Mutating a nanobody against an HMA domain

The target is an HMA domain-containing protein from a Dehalococcoidia bacterium: MTMQLVERADTVRVTAGPFRTFSQIAEFQTTVARLQGVSSARIQSAQRGVLVLDVDYDGLVPLHVRLRELRDARWTQVQAAEDAVEIAVA

The starting nanobody, numbered sequentially along its chain, is: QVQLQESGGGLVQAGGSLRLSCTVSGRTSSNGFLGWFRQAAGKGREFVAAMLTSSDSTYHTDSVKGRFTISKDSAKNTMYLQMNSLKPEDTAVYYCAHIPLPTGRGEPGPSINWGQGTQVTVSS

This is the structural model for those sequences.
Amino acid sequence: MTMQLVERADTVRVTAGPFRTFSQIAEFQTTVARLQGVSSARIQSAQRGVLVLDVDYDGLVPLHVRLRELRDARWTQVQAAEDAVEIAVA
Amino acid sequence: QVQLQESGGGLVQAGGSLRLSCTVSGRTSSNGFLGWFRQAAGKGREFVAAMLTSSDSTYHTDSVKGRFTISKDSAKNTMYLQMNSLKPEDTAVYYCAHIPLPTGRGEPGPSINWGQGTQVTVSS
Repeated sequence: MTMQLVERADTVRVTAGPFRTFSQIAEFQTTVARLQGVSSARIQSAQRGVLVLDVDYDGLVPLHVRLRELRDARWTQVQAAEDAVEIAVA
Repeated sequence: QVQLQESGGGLVQAGGSLRLSCTVSGRTSSNGFLGWFRQAAGKGREFVAAMLTSSDSTYHTDSVKGRFTISKDSAKNTMYLQMNSLKPEDTAVYYCAHIPLPTGRGEPGPSINWGQGTQVTVSS
């Protein structure tokens, strides 16, 4: 009898911004890359202070919930759809 | 290890142009930035422009937007900063930098690999 393991990794597009400084962009990306359940956080764009990440995530809690739990006074809203998360930064 | 060498600095009149080059050797991270910083006398280093190592996506600080353009030639392993409409306040030592970012958990936080710098002096 062969047990088959099913591996799933959902890619969630996270769009966050606008950030005012390059350091804020780097800090946010690093924070996401270190969240439990994140296996990859790849930068797709950083134009005009708006960061776009592709995040491979297999955690049990939806990614947008994890992002809301980051208590950072800078984001004013976290919205989620199917495989996309949008974060407005004040 | 990555090594960065800047060239192309010098003395130029206000309104003039210079192109800085940064030759990159060694391994760069696919998840990170190559960029330019500058340091005026008596000040800390400030961000000027960056581009993703894996694409043409770029970011420029507001004070240089429209005047400076970052670019790269991957065949020559060289990054450029085209500086137009130079002003005396652009006078600084310009540094090329590589900023690797962690892909996932367990990787070290970001660090910056610096070149040795090239002087740009803009006279009025």

The site spans a helical stretch of the target, from Phe22 to Arg34, and a neighboring strand, from Ser39 to Ser45, with adjoining loops. All structures and binding effects here are computed, not measured, with a model's score for the interface deciding each comparison. Every mutation is in the nanobody, and each variant is compared with the baseline, the best design so far.

1. What does lysine in place of Pro102 do? Result: the variant is inferior by the score. This CDR3 proline rests on target Thr30 and hydrogen-bonds through its backbone to target Gln29. The variant has no reliable pose, so lysine's contacts are unknown.

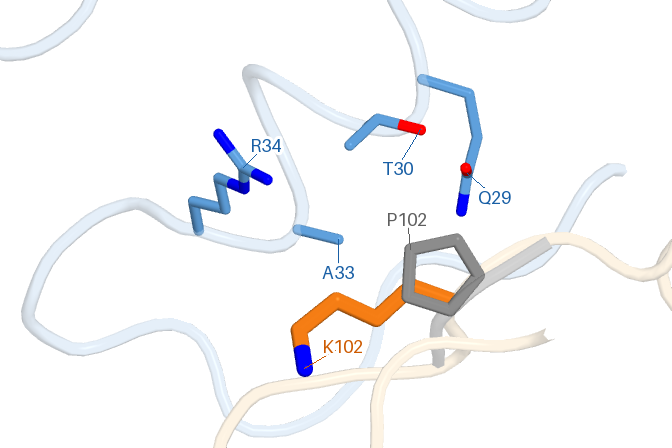
Lysine in place of Pro102 near target Gln29, Thr30, Ala33 and Arg34, with the old side chain gray, the new one orange and target residues blue. Throughout, dashed lines are the polar contacts of just the one model drawn; the text follows the consensus of the predictions, so the two can differ.

2. How does methionine fare in place of Phe33? Result: by the score, it is inferior. The CDR1 ring lies against target Phe22, Ile43 and Ala46, and without it the model finds no convincing complex. A flexible chain probably covers this hydrophobic patch less well than a flat ring.

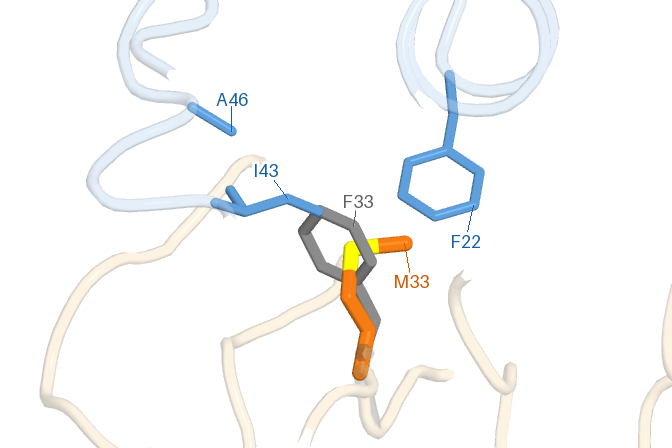
Methionine in place of Phe33, overlaid on the baseline pose, with target Phe22, Ile43 and Ala46.

3. What about aspartate in place of Ser30, glycine in place of Ser55 and tyrosine in place of Arg105? Result: the score is about level. Positions 30 (CDR1) and 55 (CDR2) make no lasting contact before or after. In CDR3, Tyr105 keeps arginine's backbone bond to target Ala33 and its packing on Arg34 and Leu35, adding a backbone bond to Val38 and packing on Gln36. Binder Phe33 and Tyr59 lose contacts, perhaps offsetting the gains.

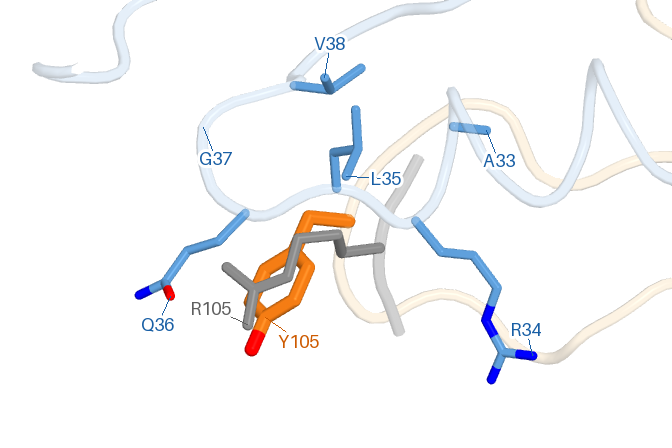
Tyrosine in place of Arg105, with target Ala33 through Val38.

4. What follows from threonine in place of Ile112? Result: an inferior score. This CDR3 isoleucine has no steady hold on the target, so contacts do not explain why the pose becomes uncertain. It may support the loop's shape.

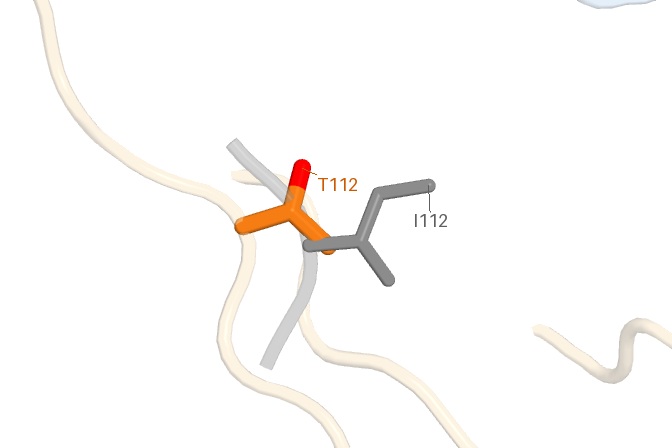
Threonine in place of Ile112, with no target residue close enough to draw.

5. And glutamine in place of Glu107? Result: this variant is also inferior. The CDR3 glutamate bonds to target Arg34 through its backbone, which glutamine could equally do, yet no dependable pose emerges. The lost negative charge may matter near that arginine.

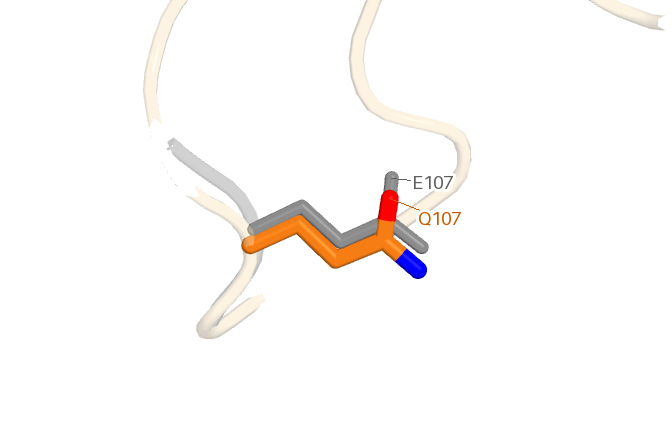
Glutamine in place of Glu107, with no target residue near enough to show.

6. What happens with aspartate in place of Ser30 and tyrosine in place of Arg105? Result: the pair is inferior by the score. Arg105's contacts with target Ala33, Arg34 and Leu35 give way to an unsettled pose. Only Gly55 separates variant 3 from this one, so it seems to help there, though no contact shows how.

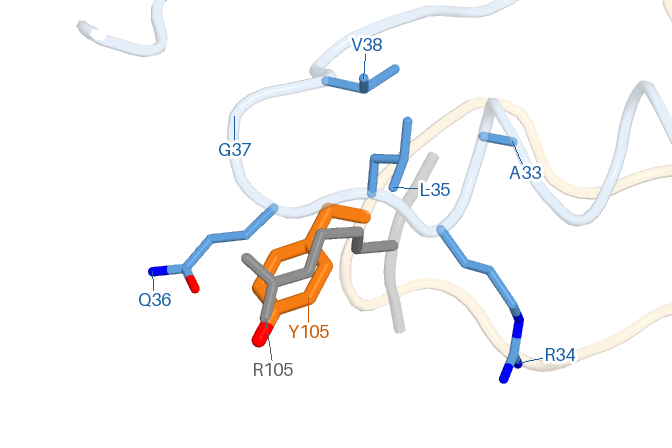
Tyrosine in place of Arg105, beside target Ala33 through Val38.

7. How do glycine in place of Ser57 and glutamate in place of Tyr59 perform? Result: the score rates them inferior. In CDR2, Ser57 bonds to the backbone of target Ala46, while Tyr59 bonds to that of Arg20 and packs on Phe22 and Gly49. The new pose is unreliable. A charge beside Phe22 could be costly, but either mutation may be responsible.

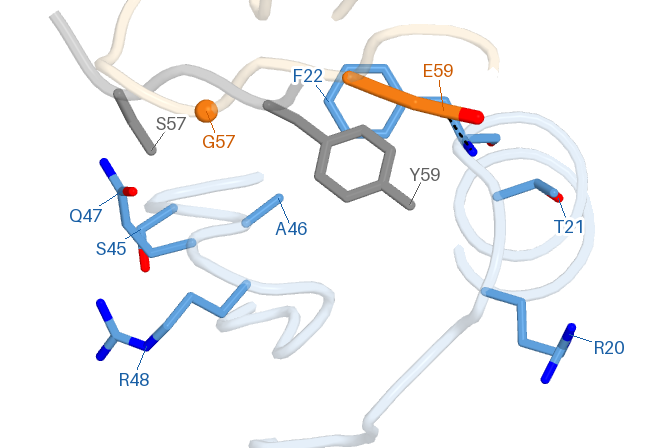
Glutamate in place of Tyr59 and glycine in place of Ser57, with target Arg20 to Phe22 and Ser45 to Arg48.

8. What if lysine in place of Pro102 joins threonine in place of Ile112? Result: the variant is far inferior. Proline's contacts with target Gln29 and Thr30 have no trustworthy replacement. Each mutation hurts this baseline alone, and their costs appear to accumulate.

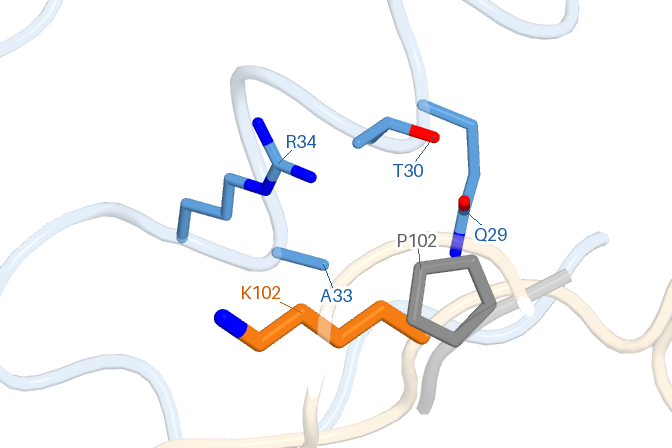
Lysine in place of Pro102, with target Gln29, Thr30, Ala33 and Arg34.

9. What comes of histidine in place of Phe33, phenylalanine in place of Thr58 and leucine in place of Pro102? Result: roughly a tie by the score. The nanobody, however, docks differently. His33 leaves the hydrophobic patch to hydrogen-bond with target Glu69, and Leu102 packs on target Leu35 and Arg66, its backbone also bonding to Glu69. Position 58 in CDR2 goes from grazing the target to no steady contact. The tie therefore says little about these residues in the original pose.

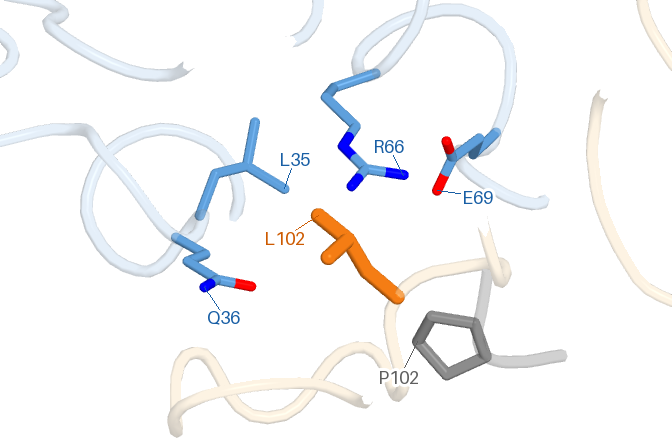
Leucine in place of Pro102, the old binder overlaid on the new pose, with target Leu35, Gln36, Arg66 and Glu69.

10. What does isoleucine in place of Leu101 do? Result: it is far inferior by the score. The CDR3 leucine sits against Ala26 and Gln29 on the target helix, and its isomer yields no credible pose. Branching nearer the backbone may spoil the fit or the loop's conformation.

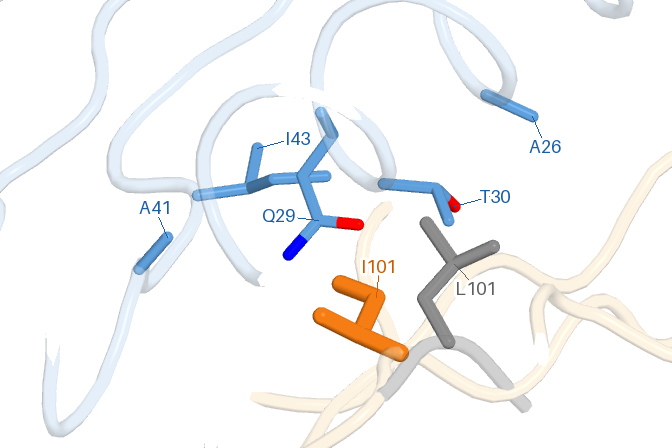
Isoleucine in place of Leu101, with target Ala26, Gln29, Thr30, Ala41 and Ile43.

11. How about tryptophan in place of both Phe33 and Pro102, with tyrosine in place of Gly104? Result: a far inferior score. The first two originally contact the target's hydrophobic patch and helix, while Gly104 in CDR3 only brushes target Ala33 and Ser39. The model cannot place the variant with confidence. Crowding is plausible, but no single ring can be blamed.

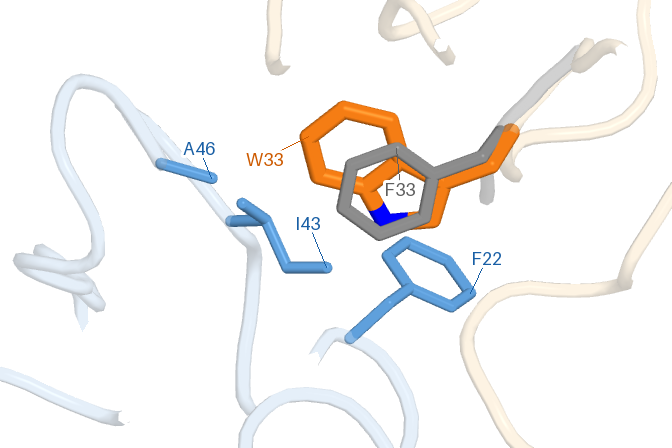
Tryptophan in place of Phe33, overlaid on the baseline pose, with target Phe22, Ile43 and Ala46.

12. And isoleucine in place of Leu52? Result: the score is essentially unchanged. Both side chains pack from CDR2 onto target Ile43 and Ser45, with small contact shifts elsewhere. This spot apparently accepts either shape, unlike position 101.

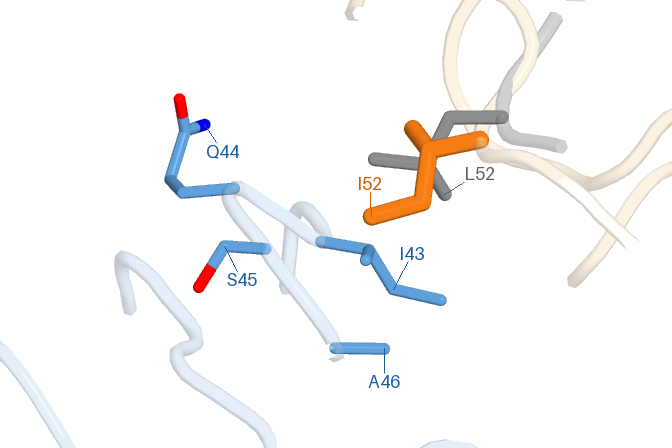
Isoleucine in place of Leu52, with target Ile43 through Ala46.

13. What follows from tryptophan in place of Leu52 and asparagine in place of Pro102? Result: the variant is inferior. Packing on target Ile43, Ser45 and Thr30 gives way to an uncertain pose. Tryptophan may be too large for the strand surface, though asparagine's effect cannot be separated.

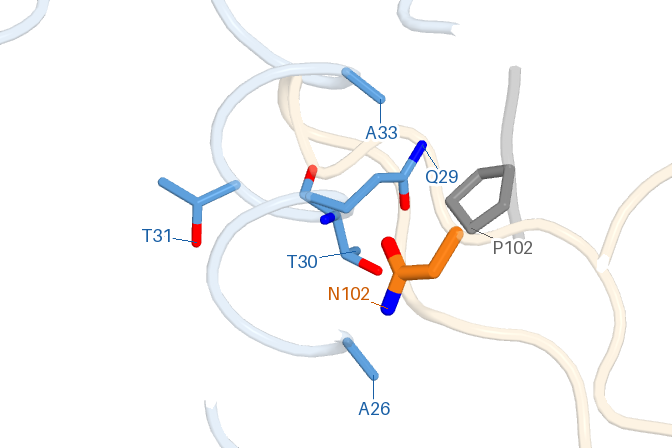
Asparagine in place of Pro102, overlaid on the baseline pose, with target Ala26, Gln29, Thr30, Thr31 and Ala33.

14. How do arginine in place of Pro102 and serine in place of Pro108 fare? Result: by the score, far inferior. Pro102 meets the target helix, whereas Pro108 just skims target Arg34. No firm pose remains, perhaps because removing two prolines loosens CDR3.

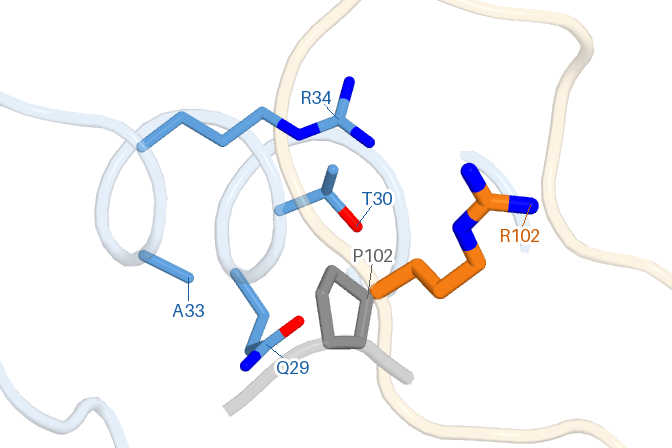
Arginine in place of Pro102, overlaid on the baseline pose, with target Gln29, Thr30, Ala33 and Arg34.

15. What about aspartate in place of Ser30, isoleucine in place of Tyr59 and lysine in place of Pro102? Result: the variant is superior by the score and becomes the baseline. Ile59 gives up tyrosine's bond to target Arg20 but lies against the hydrophobic Phe22, Ile25 and Ala46. Lys102 keeps the backbone bond to target Gln29 and shifts its packing from Thr30 to Ala33 and Arg34. Asp30 has no steady contact. Elsewhere, binder Asn31 gains target Arg42 and binder Leu101 gains target Ile43, while Glu107 loses its bond. Since lysine alone is inferior, its effect evidently depends on its companions, and the credit belongs to the set.

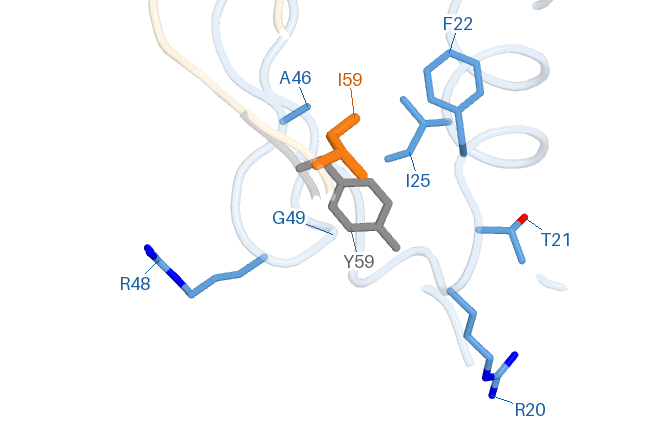
Isoleucine in place of Tyr59, with target Arg20, Phe22, Ile25, Ala46 and Gly49.

16. What do serine in place of Leu52 and isoleucine in place of Leu101 do? Result: they are far inferior to the new baseline. Both leucines touch target Ile43, and the variant lacks a reliable pose. Serine offers little hydrophobic surface, but variant 10 suggests Ile101 alone could account for the drop.

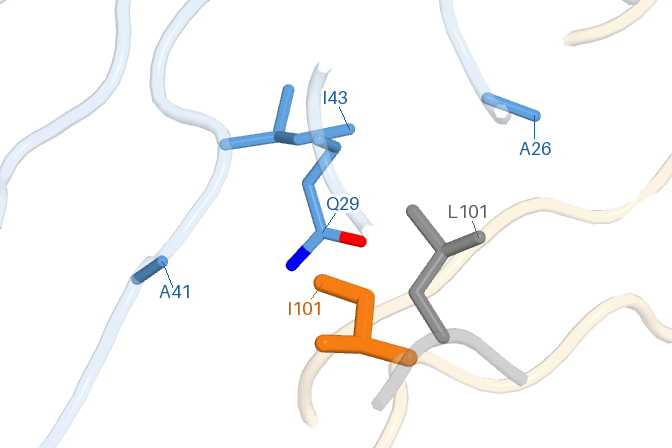
Isoleucine in place of Leu101, overlaid on the baseline pose, with target Ala26, Gln29, Ala41 and Ile43.

17. And serine in place of Pro100? Result: the score is superior, and Ser100 joins the baseline. Neither residue steadily touches the target, so contacts offer no explanation. A freer CDR3 backbone might help seat the neighboring Leu101 and Lys102.

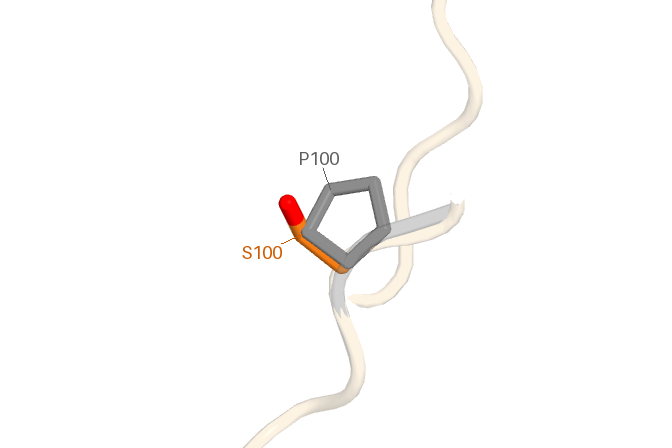
Serine in place of Pro100, with no target residue within drawing range.

18. What happens with tyrosine in place of Arg105 and aspartate in place of Glu107? Result: the pair is superior by the score and is carried forward. Tyr105 retains the backbone bonds to target Ala33 and Val38 and the packing on Gln36, trading a hydrogen bond to Arg34's backbone for packing on Arg34 and Leu35. Asp107 grazes target Ser39, where glutamate had no steady contact. The ring may cover this loop better, but tyrosine brings no gain in variants 3 and 6, so context or Asp107 may matter.

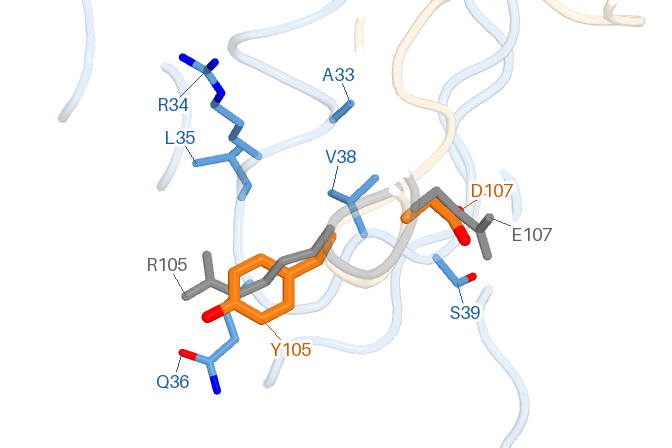
Tyrosine in place of Arg105 and aspartate in place of Glu107, with target Ala33 to Gln36, Val38 and Ser39.

Variant 18 is the best design, far superior to the start by the score and with a confidently predicted interface. It carries Asp30, Ile59, Ser100, Lys102, Tyr105 and Asp107: QVQLQESGGGLVQAGGSLRLSCTVSGRTSDNGFLGWFRQAAGKGREFVAAMLTSSDSTIHTDSVKGRFTISKDSAKNTMYLQMNSLKPEDTAVYYCAHISLKTGYGDPGPSINWGQGTQVTVSS

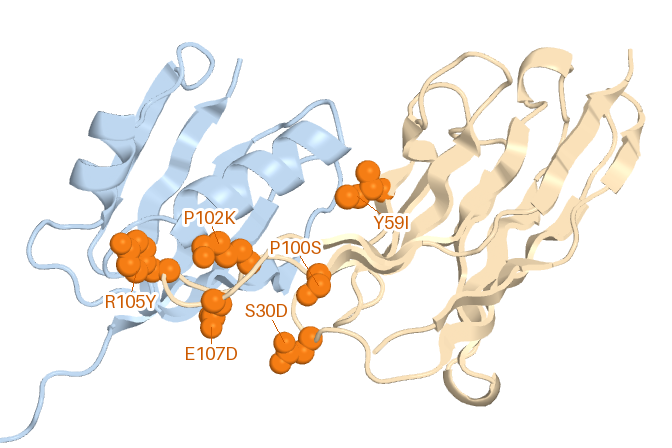
The final complex, with the target pale blue, the binder pale orange and side chains that differ from the start as orange spheres.

What, then, does this target want? The predictions favor hydrophobic cover for target Phe22, supplied by binder Phe33, Ile59 and Ile99 with framework Phe47 and Ala50. Around target Ile43, they favor that same Phe33, leucine or isoleucine at binder position 52, and leucine at 101.

The favored polar contacts mostly involve backbone. Binder Asn31 and Thr103 bond to the target strand at Ala41, with Asn31 also reaching Ile43, while binder Lys102 and Tyr105 bond to the helix and following loop and pack against target Arg34. In the final model, binder Asp30 also forms a salt bridge with target Arg42. Behind these contacts, the predictions prefer serine at binder position 100, isoleucine at 112 and an acidic residue at 107.

They disfavor isoleucine at 101, methionine at 33 and, less certainly, several bulky rings added together or a charge beside target Phe22. Lys102 and Tyr105 are favored only in particular combinations, so neither should be assumed to help alone.